# Substitutions in a minibinder against a Brevundimonas chemotaxis protein

The target was a chemotaxis protein from Brevundimonas.

Target sequence: MPADASSLLAALAAEIGDVRSGVDRVSGLLSDLVRRLPAEHRAEALTDAQALDVLIQRLDAVSGVLNGLASGQTSADAVSTVLLADMAGRLNGRQPARASADAGDLHLFD

Starting minibinder sequence: SEEERRLEDLLARLRDLEARIRAGDKEAFFEFIDLMGELHPGSGPEKPLDPDSLEHRSAVLFNARMKIEDVEEQLARARAR

This is the structural model for those sequences.
Amino acid sequence: MPADASSLLAALAAEIGDVRSGVDRVSGLLSDLVRRLPAEHRAEALTDAQALDVLIQRLDAVSGVLNGLASGQTSADAVSTVLLADMAGRLNGRQPARASADAGDLHLFD
Amino acid sequence: SEEERRLEDLLARLRDLEARIRAGDKEAFFEFIDLMGELHPGSGPEKPLDPDSLEHRSAVLFNARMKIEDVEEQLARARAR
């Protein structure tokens, strides 16, 4: 791969990393707010709040693919190393979208 | 104090688990669920969680963040005494 193209892919991965950092900061604020909600409101807010971590994982996957390409991986190899089996399946059209996680069933905190 | 050490140890463990889960470690995923069950007896998911599900992993990671923040707050209070 030409050095200019490899450098561009790495720069794009860095831009995605900056976006990911911004989403991460918002997710941190939201986790603090959700922890302080009255219990009767918390389950509803938790479902929406967890969507930010979905975004974080998607951004990590995209950044990882871009970095893999920048380092000389083929498209197939770069995508295959991503932890997003659900996303790969949806992108290939082989599986219906998974139902949203029912986060209201997860009672892991006081 | 003993409480501070307990909280520091717990915090280090939670941070390690959160990082490992985010990196795809399936053992850390289930270890976190077990730990939360120990910390909050009687709580837990109504159905088994799938570590290969983006949505389930995201829920676990967000809960880990909340617990880390909770323990950080408890540790700060213990240190102020």

All structures and binding outcomes here were predicted by computation, and none was measured.

Variant 1. The A23S/D52A variant looked like neither a better nor a worse predicted binder than the starting design, which remained the incumbent. Binder position 23, in helix 1, only grazed target Leu83, whether as alanine or serine. Binder Asp52, in a loop, had no stable partner on the target, and alanine there merely brushed target Leu84 and Ala85. Binder Ala59 also lost its packing against target Gln50. Both substitutions appeared too peripheral to matter much.

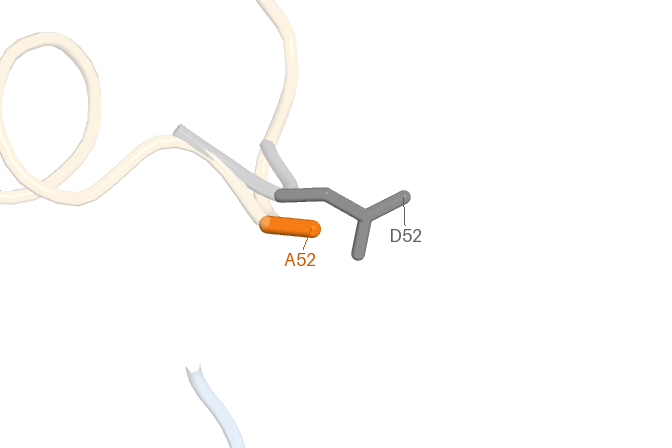
Close-up of D52A, with no target residue near enough to be drawn; close-ups show the old side chain in gray, the new one in orange and target residues in blue. Each close-up shows one of several predicted models, with close polar atoms joined by dashes; a bond that most other predictions lack is treated as absent in the text.

Variant 2. Grafting R22W onto the incumbent greatly loosened its predicted grip on the target. Binder Arg22, in helix 1, had formed a salt bridge with target Asp53, despite lying near the like charge of target Arg20. The variant could not be placed reliably on the target, so its contacts were unknown. Losing the salt bridge, or having to fit a bulky ring, probably outweighed any relief from repulsion.

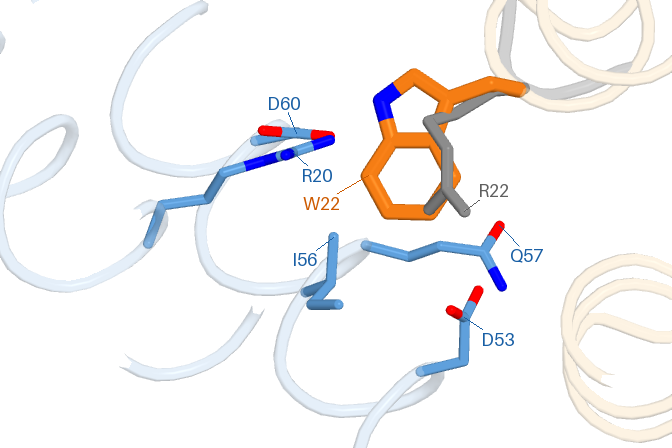
R22W laid onto the earlier design's pose, with target Arg20, Asp53, Ile56, Gln57 and Asp60.

Variant 3. Judged against the incumbent, S43M conferred sharply diminished predicted binding. Binder Ser43 sat in a loop and made only glancing contact with target Leu108, and the methionine variant had no trustworthy bound structure. So small a contact did not explain so large a loss, though the loop may have needed a small or polar residue to hold its shape.

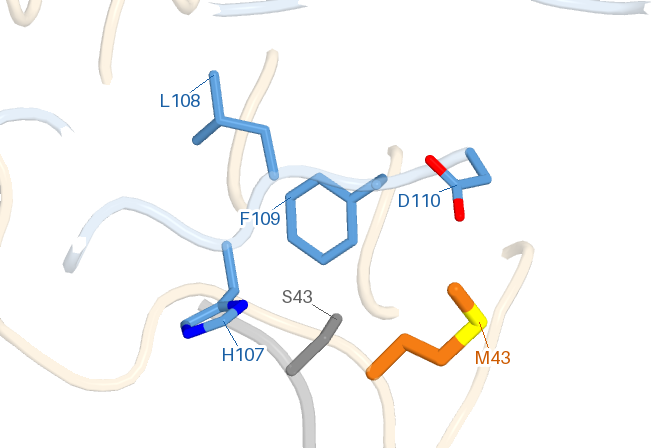
S43M with target His107, Leu108, Phe109 and Asp110.

Variant 4. With M36Y, the binder was predicted to perform like the incumbent. Binder Met36, in helix 2, had rested against target Phe109. Tyrosine kept that contact and added a hydrogen bond to the backbone of target Asp110, while binder Glu55 lost its contact with target Ser100. Either large side chain seemed able to cover the target's ring, but the extra hydrogen bond brought no net gain, and the substitution was not kept.

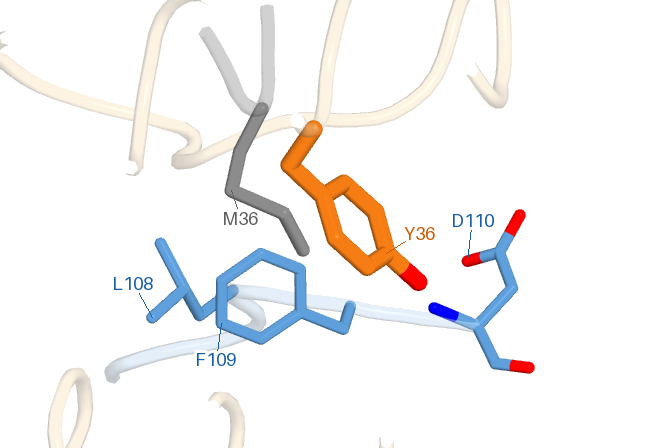
M36Y with target Leu108, Phe109 and Asp110.

Variant 5. G37R rendered the binder stickier toward the target in the prediction. Binder Gly37, in helix 2, had made no consistent contact, and arginine only just reached target Phe109. Elsewhere, binder Leu61 stopped packing against target Gln57. These contacts did not account for the gain. One possibility was that arginine, which favors a helix much more than glycine does, steadied helix 2. The G37R design became the incumbent.

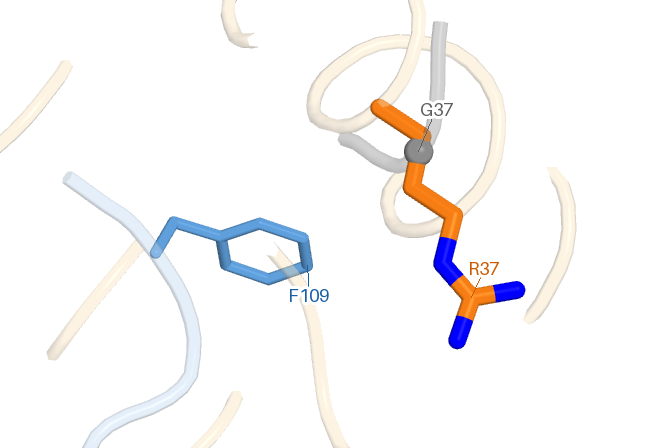
G37R with target Phe109.

Variant 6. The predicted effect of N63M was that binding became much weaker. Binder Asn63, in helix 3, had lain against target Leu108 and Phe109, and with methionine no dependable arrangement of the complex emerged. Although those neighbors were hydrophobic, the site apparently suited a compact polar amide better than a longer nonpolar chain.

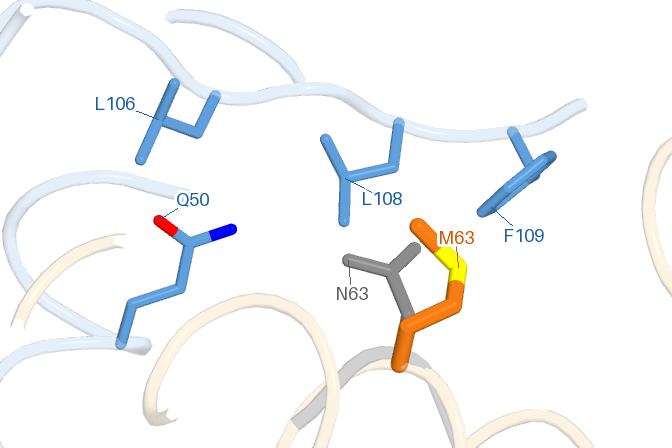
N63M laid onto the earlier design's pose, with target Gln50, Leu106, Leu108 and Phe109.

Variant 7. The R65L variant looked like a far worse binder than the incumbent when modelled. Binder Arg65, in helix 3, had formed a salt bridge with target Asp24 and hydrogen bonds to that residue's backbone and to target Ser27. It had also packed along target Ser27, Gly28 and Ser31. The variant's position on the target was uncertain, but leucine could supply neither the charge nor the side-chain hydrogen bonds, which was the likely cause of the loss.

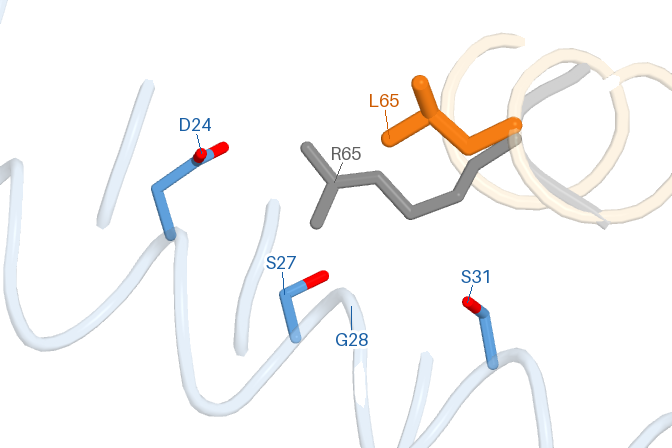
R65L laid onto the earlier design's pose, with target Asp24, Ser27, Gly28 and Ser31.

Variant 8. Introducing F62Y into the incumbent severely loosened its computed hold on the target. Binder Phe62, in helix 3, had nestled among target Ser31, Leu46, Ala49 and Gln50. Tyrosine added only a hydroxyl, yet left no convincing bound arrangement. This suggested a closely fitted site, where an enlarged ring would either clash or bury a polar group without a suitable partner.

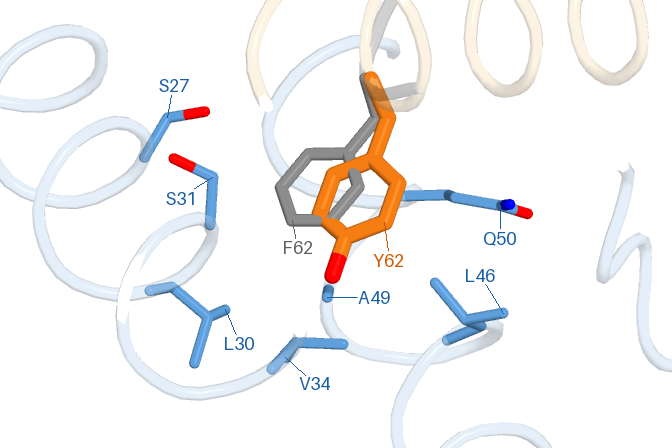
F62Y laid onto the earlier design's pose, with target residues including Ser31, Val34, Leu46, Ala49 and Gln50.

Variant 9. Compared with the incumbent, R65H conferred much poorer predicted binding. It removed the binder arginine that had bonded to target Asp24 and Ser27, and no new contacts could be assigned with confidence. Histidine can form hydrogen bonds, but it is shorter and mostly uncharged at neutral pH. Taken with the leucine result, this implied that position 65 needed arginine's reach, its positive charge or both.

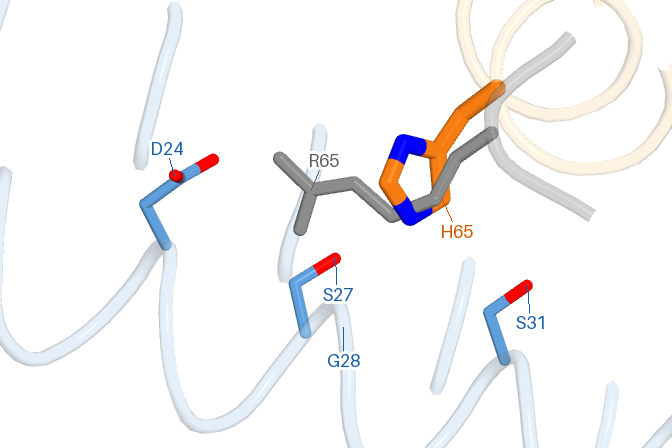
R65H with target Asp24, Ser27, Gly28 and Ser31.

Variant 10. When I33L was assessed, the binder's predicted performance matched the incumbent's. Binder Ile33, in helix 2, had packed against target Phe109, and leucine did the same. The contact seemed indifferent to where the aliphatic side chain branched, and the incumbent kept its isoleucine.

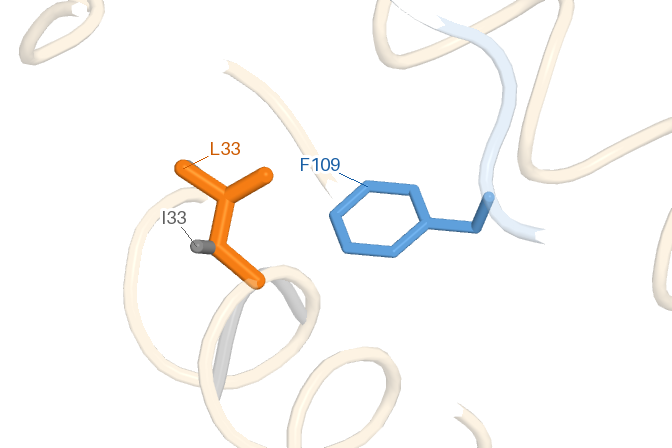
I33L with target Phe109.

Variant 11. R57L rendered the modelled binder far less sticky toward the target. Binder Arg57, in helix 3, had hydrogen-bonded to target Gln57 while lying against both that residue and target Leu84. No reliable complex was obtained with leucine. Arginine probably served two purposes here, packing with its long stem and bonding with its polar tip, and a shorter hydrocarbon could at best replace the first.

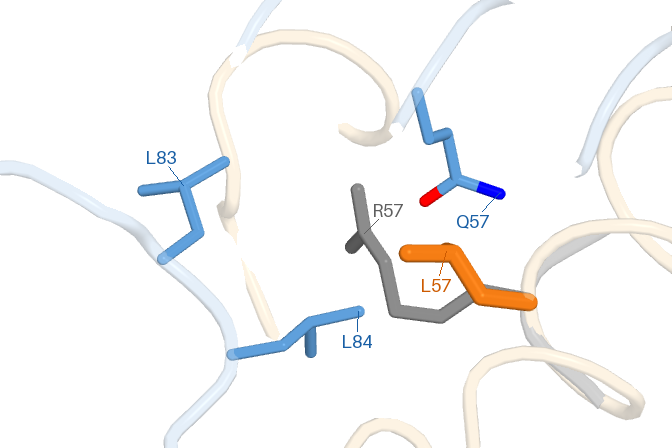
R57L laid onto the earlier design's pose, with target Gln57, Leu83 and Leu84.

Variant 12. The computed effect of R22H/A59L was much weaker binding. Binder Arg22 had paired with target Asp53, and binder Ala59, in helix 3, had fitted against target Gln50, Leu106 and Leu108. How the variant would sit on the target remained unresolved. Histidine probably gave up the salt bridge, and leucine may have overfilled a space suited to a methyl group, but the loss could not be assigned to either substitution alone.

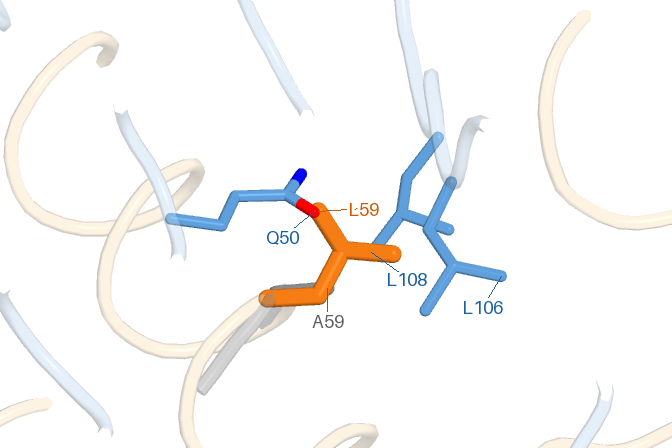
A59L laid onto the earlier design's pose, with target Gln50, Leu106 and Leu108.

Variant 13. The S58G variant looked like a better predicted binder than the incumbent. Binder Ser58, in helix 3, had packed against target Asp53 and Val54 and hydrogen-bonded to target Gln57 and the Val54 backbone. Glycine only skimmed those residues and target Gln50, but its neighbors gained contacts. The backbones of binder Leu54 and Phe62 formed hydrogen bonds to target Gln57 and Asp53, respectively, and binder Leu61 again packed against target Gln57. Removing the side chain plausibly let the helix settle closer, repaying both the lost serine bonds and glycine's usual cost in a helix. S58G joined G37R in the incumbent.

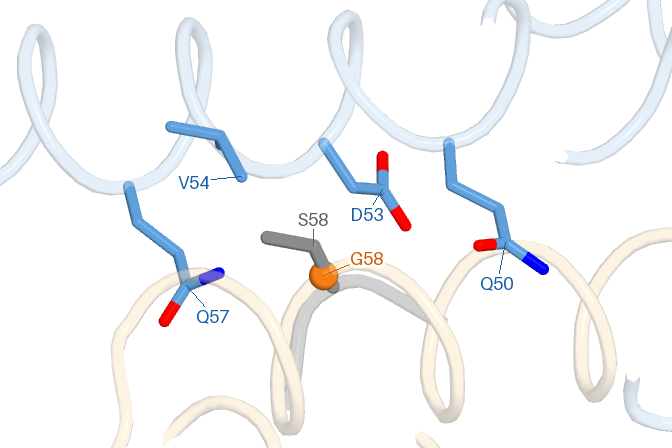
S58G with target Gln50, Asp53, Val54 and Gln57.

Variant 14. Grafting E69Q/R77E onto the incumbent improved its predicted grip on the target. Binder Glu69, in helix 3, had formed a salt bridge with target Arg35 but sat near the like charge of target Asp32. Glutamine gave up that bridge, kept the hydrogen bonds to target Ser31 and the Asp32 backbone, and added one to the backbone of target Gly28. It also packed against target Ser31, Asp32 and Arg35. Salt bridges formed between binder Arg65 and target Asp53 and, as in the starting design, between binder Asp70 and target Arg35. Binder position 77, further along the helix, had no lasting target contact as either residue. Relief of repulsion at position 69 was a plausible explanation, but neither substitution was tested alone. Both were carried forward.

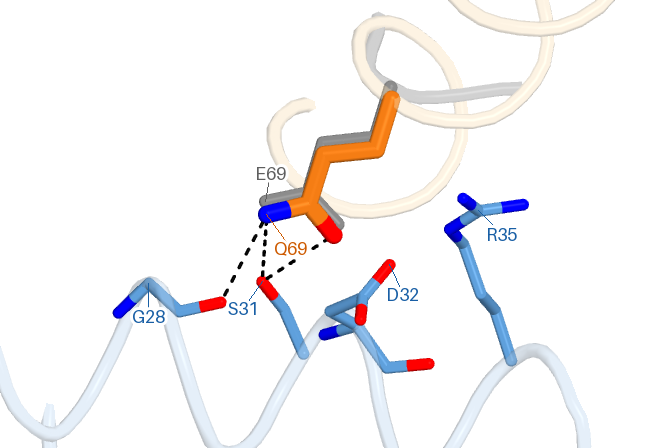
E69Q with target Gly28, Ser31, Asp32 and Arg35.

Variant 15. Judged against the incumbent, H40R/N63F conferred diminished predicted binding. Binder loop position 40 leaned on target Asp110 as either histidine or arginine, with no salt bridge gained. Binder Asn63 had contacted target Leu108, whereas phenylalanine lay against target Phe109, and the backbone hydrogen bond between binder Gly44 and target Leu108 disappeared. The larger ring may have displaced the target's C-terminal tail, although a contribution from H40R could not be excluded.

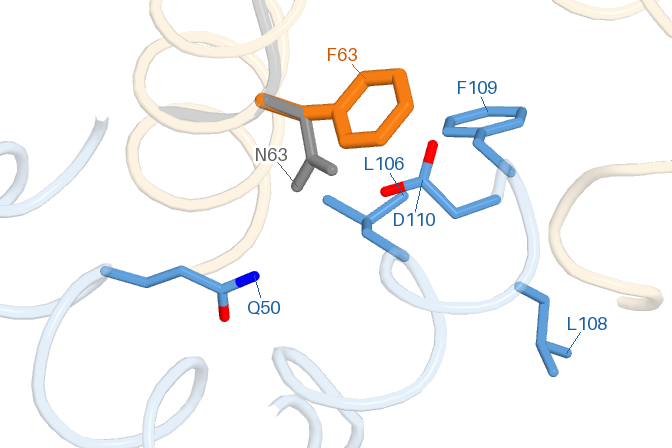
N63F with target Gln50, Leu106, Leu108, Phe109 and Asp110.

Variant 16. With A23Y/F62Q, the binder was predicted to underperform the incumbent. Binder position 23 still only grazed target Leu83. At binder position 62, glutamine kept the packing against target Ala49 and Gln50, but lost that against Val34 and Leu46, along with the backbone hydrogen bond to target Asp53. It hydrogen-bonded to target Ser31, while binder Gln69 traded its own bond to that serine for one to target Arg35. Binder Asn63 gained a hydrogen bond to the backbone of target Phe109, and binder Glu55 came near the like charge of target Asp86. The new polar contacts probably could not replace the ring's hydrophobic packing, though F62Q was not isolated.

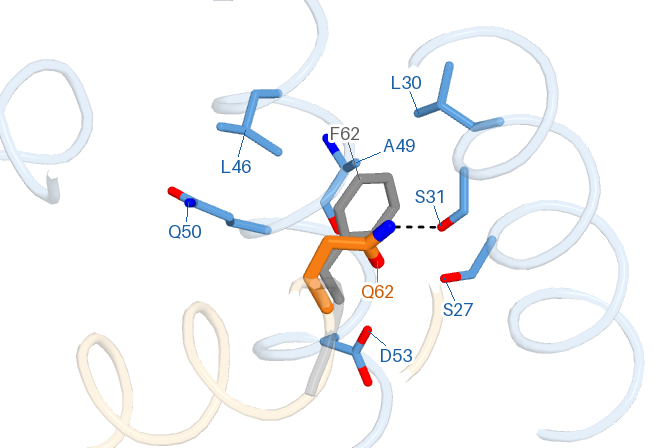
F62Q with target residues including Ser31, Leu46, Ala49, Gln50 and Asp53.

Variant 17. N63I left the binder less sticky toward the target in the prediction. At binder position 63, isoleucine exchanged asparagine's contact with target Leu108 for packing against target Leu46 and Phe109. Target Leu108 also lost its backbone hydrogen bond with binder Gly44 and its packing with binder Pro45, and binder Phe62 no longer rested on target Gln50. A new salt bridge between binder Glu55 and target Arg98 did not make up the difference. As with methionine and phenylalanine, a bulkier nonpolar residue here may have disturbed the seating of the target's tail.

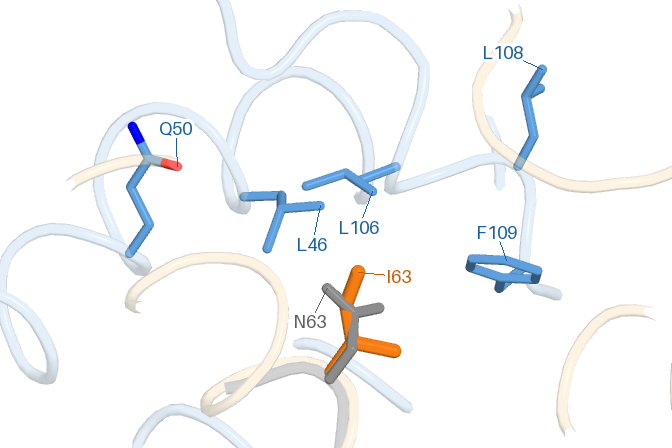
N63I with target Leu46, Gln50, Leu106, Leu108 and Phe109.

The best design overall was variant 14, which carried G37R/S58G/E69Q/R77E. It was predicted to bind far better than the starting design, and its interface was modelled with confidence.

Final sequence: SEEERRLEDLLARLRDLEARIRAGDKEAFFEFIDLMRELHPGSGPEKPLDPDSLEHRGAVLFNARMKIQDVEEQLAEARAR

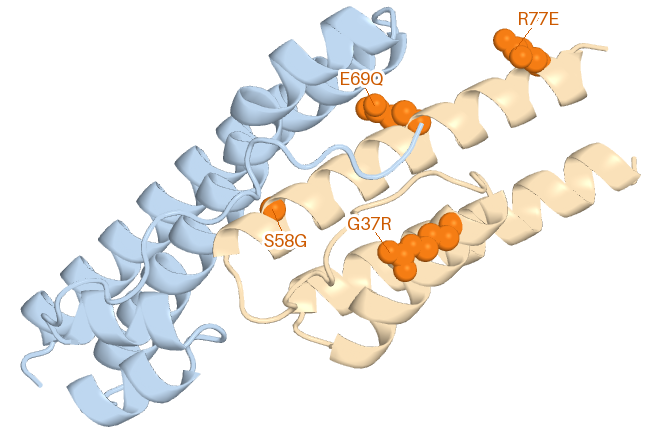
The whole final complex, with the target in pale blue, the binder in pale orange and the side chains that differ from the start as orange spheres.

The predictions favored an interface carried mainly by binder helix 3, with hydrophobic side chains at its center. Binder Phe62 and Met66 covered target Val34 and Leu46, while binder Leu54 packed against target Val54, Leu84 and Met87. Of these binder positions only 62 was varied, and phenylalanine fared best. Small residues were favored nearby, with glycine preferred to serine at binder position 58 and, less certainly, alanine to leucine at 59.

Around that center, the predictions favored arginine at binder positions 22, 57 and 65, facing target Asp53, Gln57 and Asp24, respectively. Binder Asp70 and Glu73, never varied, supplied acidic partners for target Arg35 and Arg36. Beside target Asp32, the best design had a neutral amide at binder position 69, introduced together with Glu77. The target's tail was held by binder Met36, Gly44, Pro45 and the compact Asn63. Helix 2 was more accommodating, accepting leucine at 33 and tyrosine at 36 and favoring arginine over glycine at 37.

The predictions argued against replacing the three interface arginines, adding a hydroxyl to binder Phe62, putting methionine at binder position 43, or placing a larger hydrophobic residue at 63. On this target, a side chain's own new contacts often seemed to matter less than whether its neighbors could keep their packing and backbone hydrogen bonds.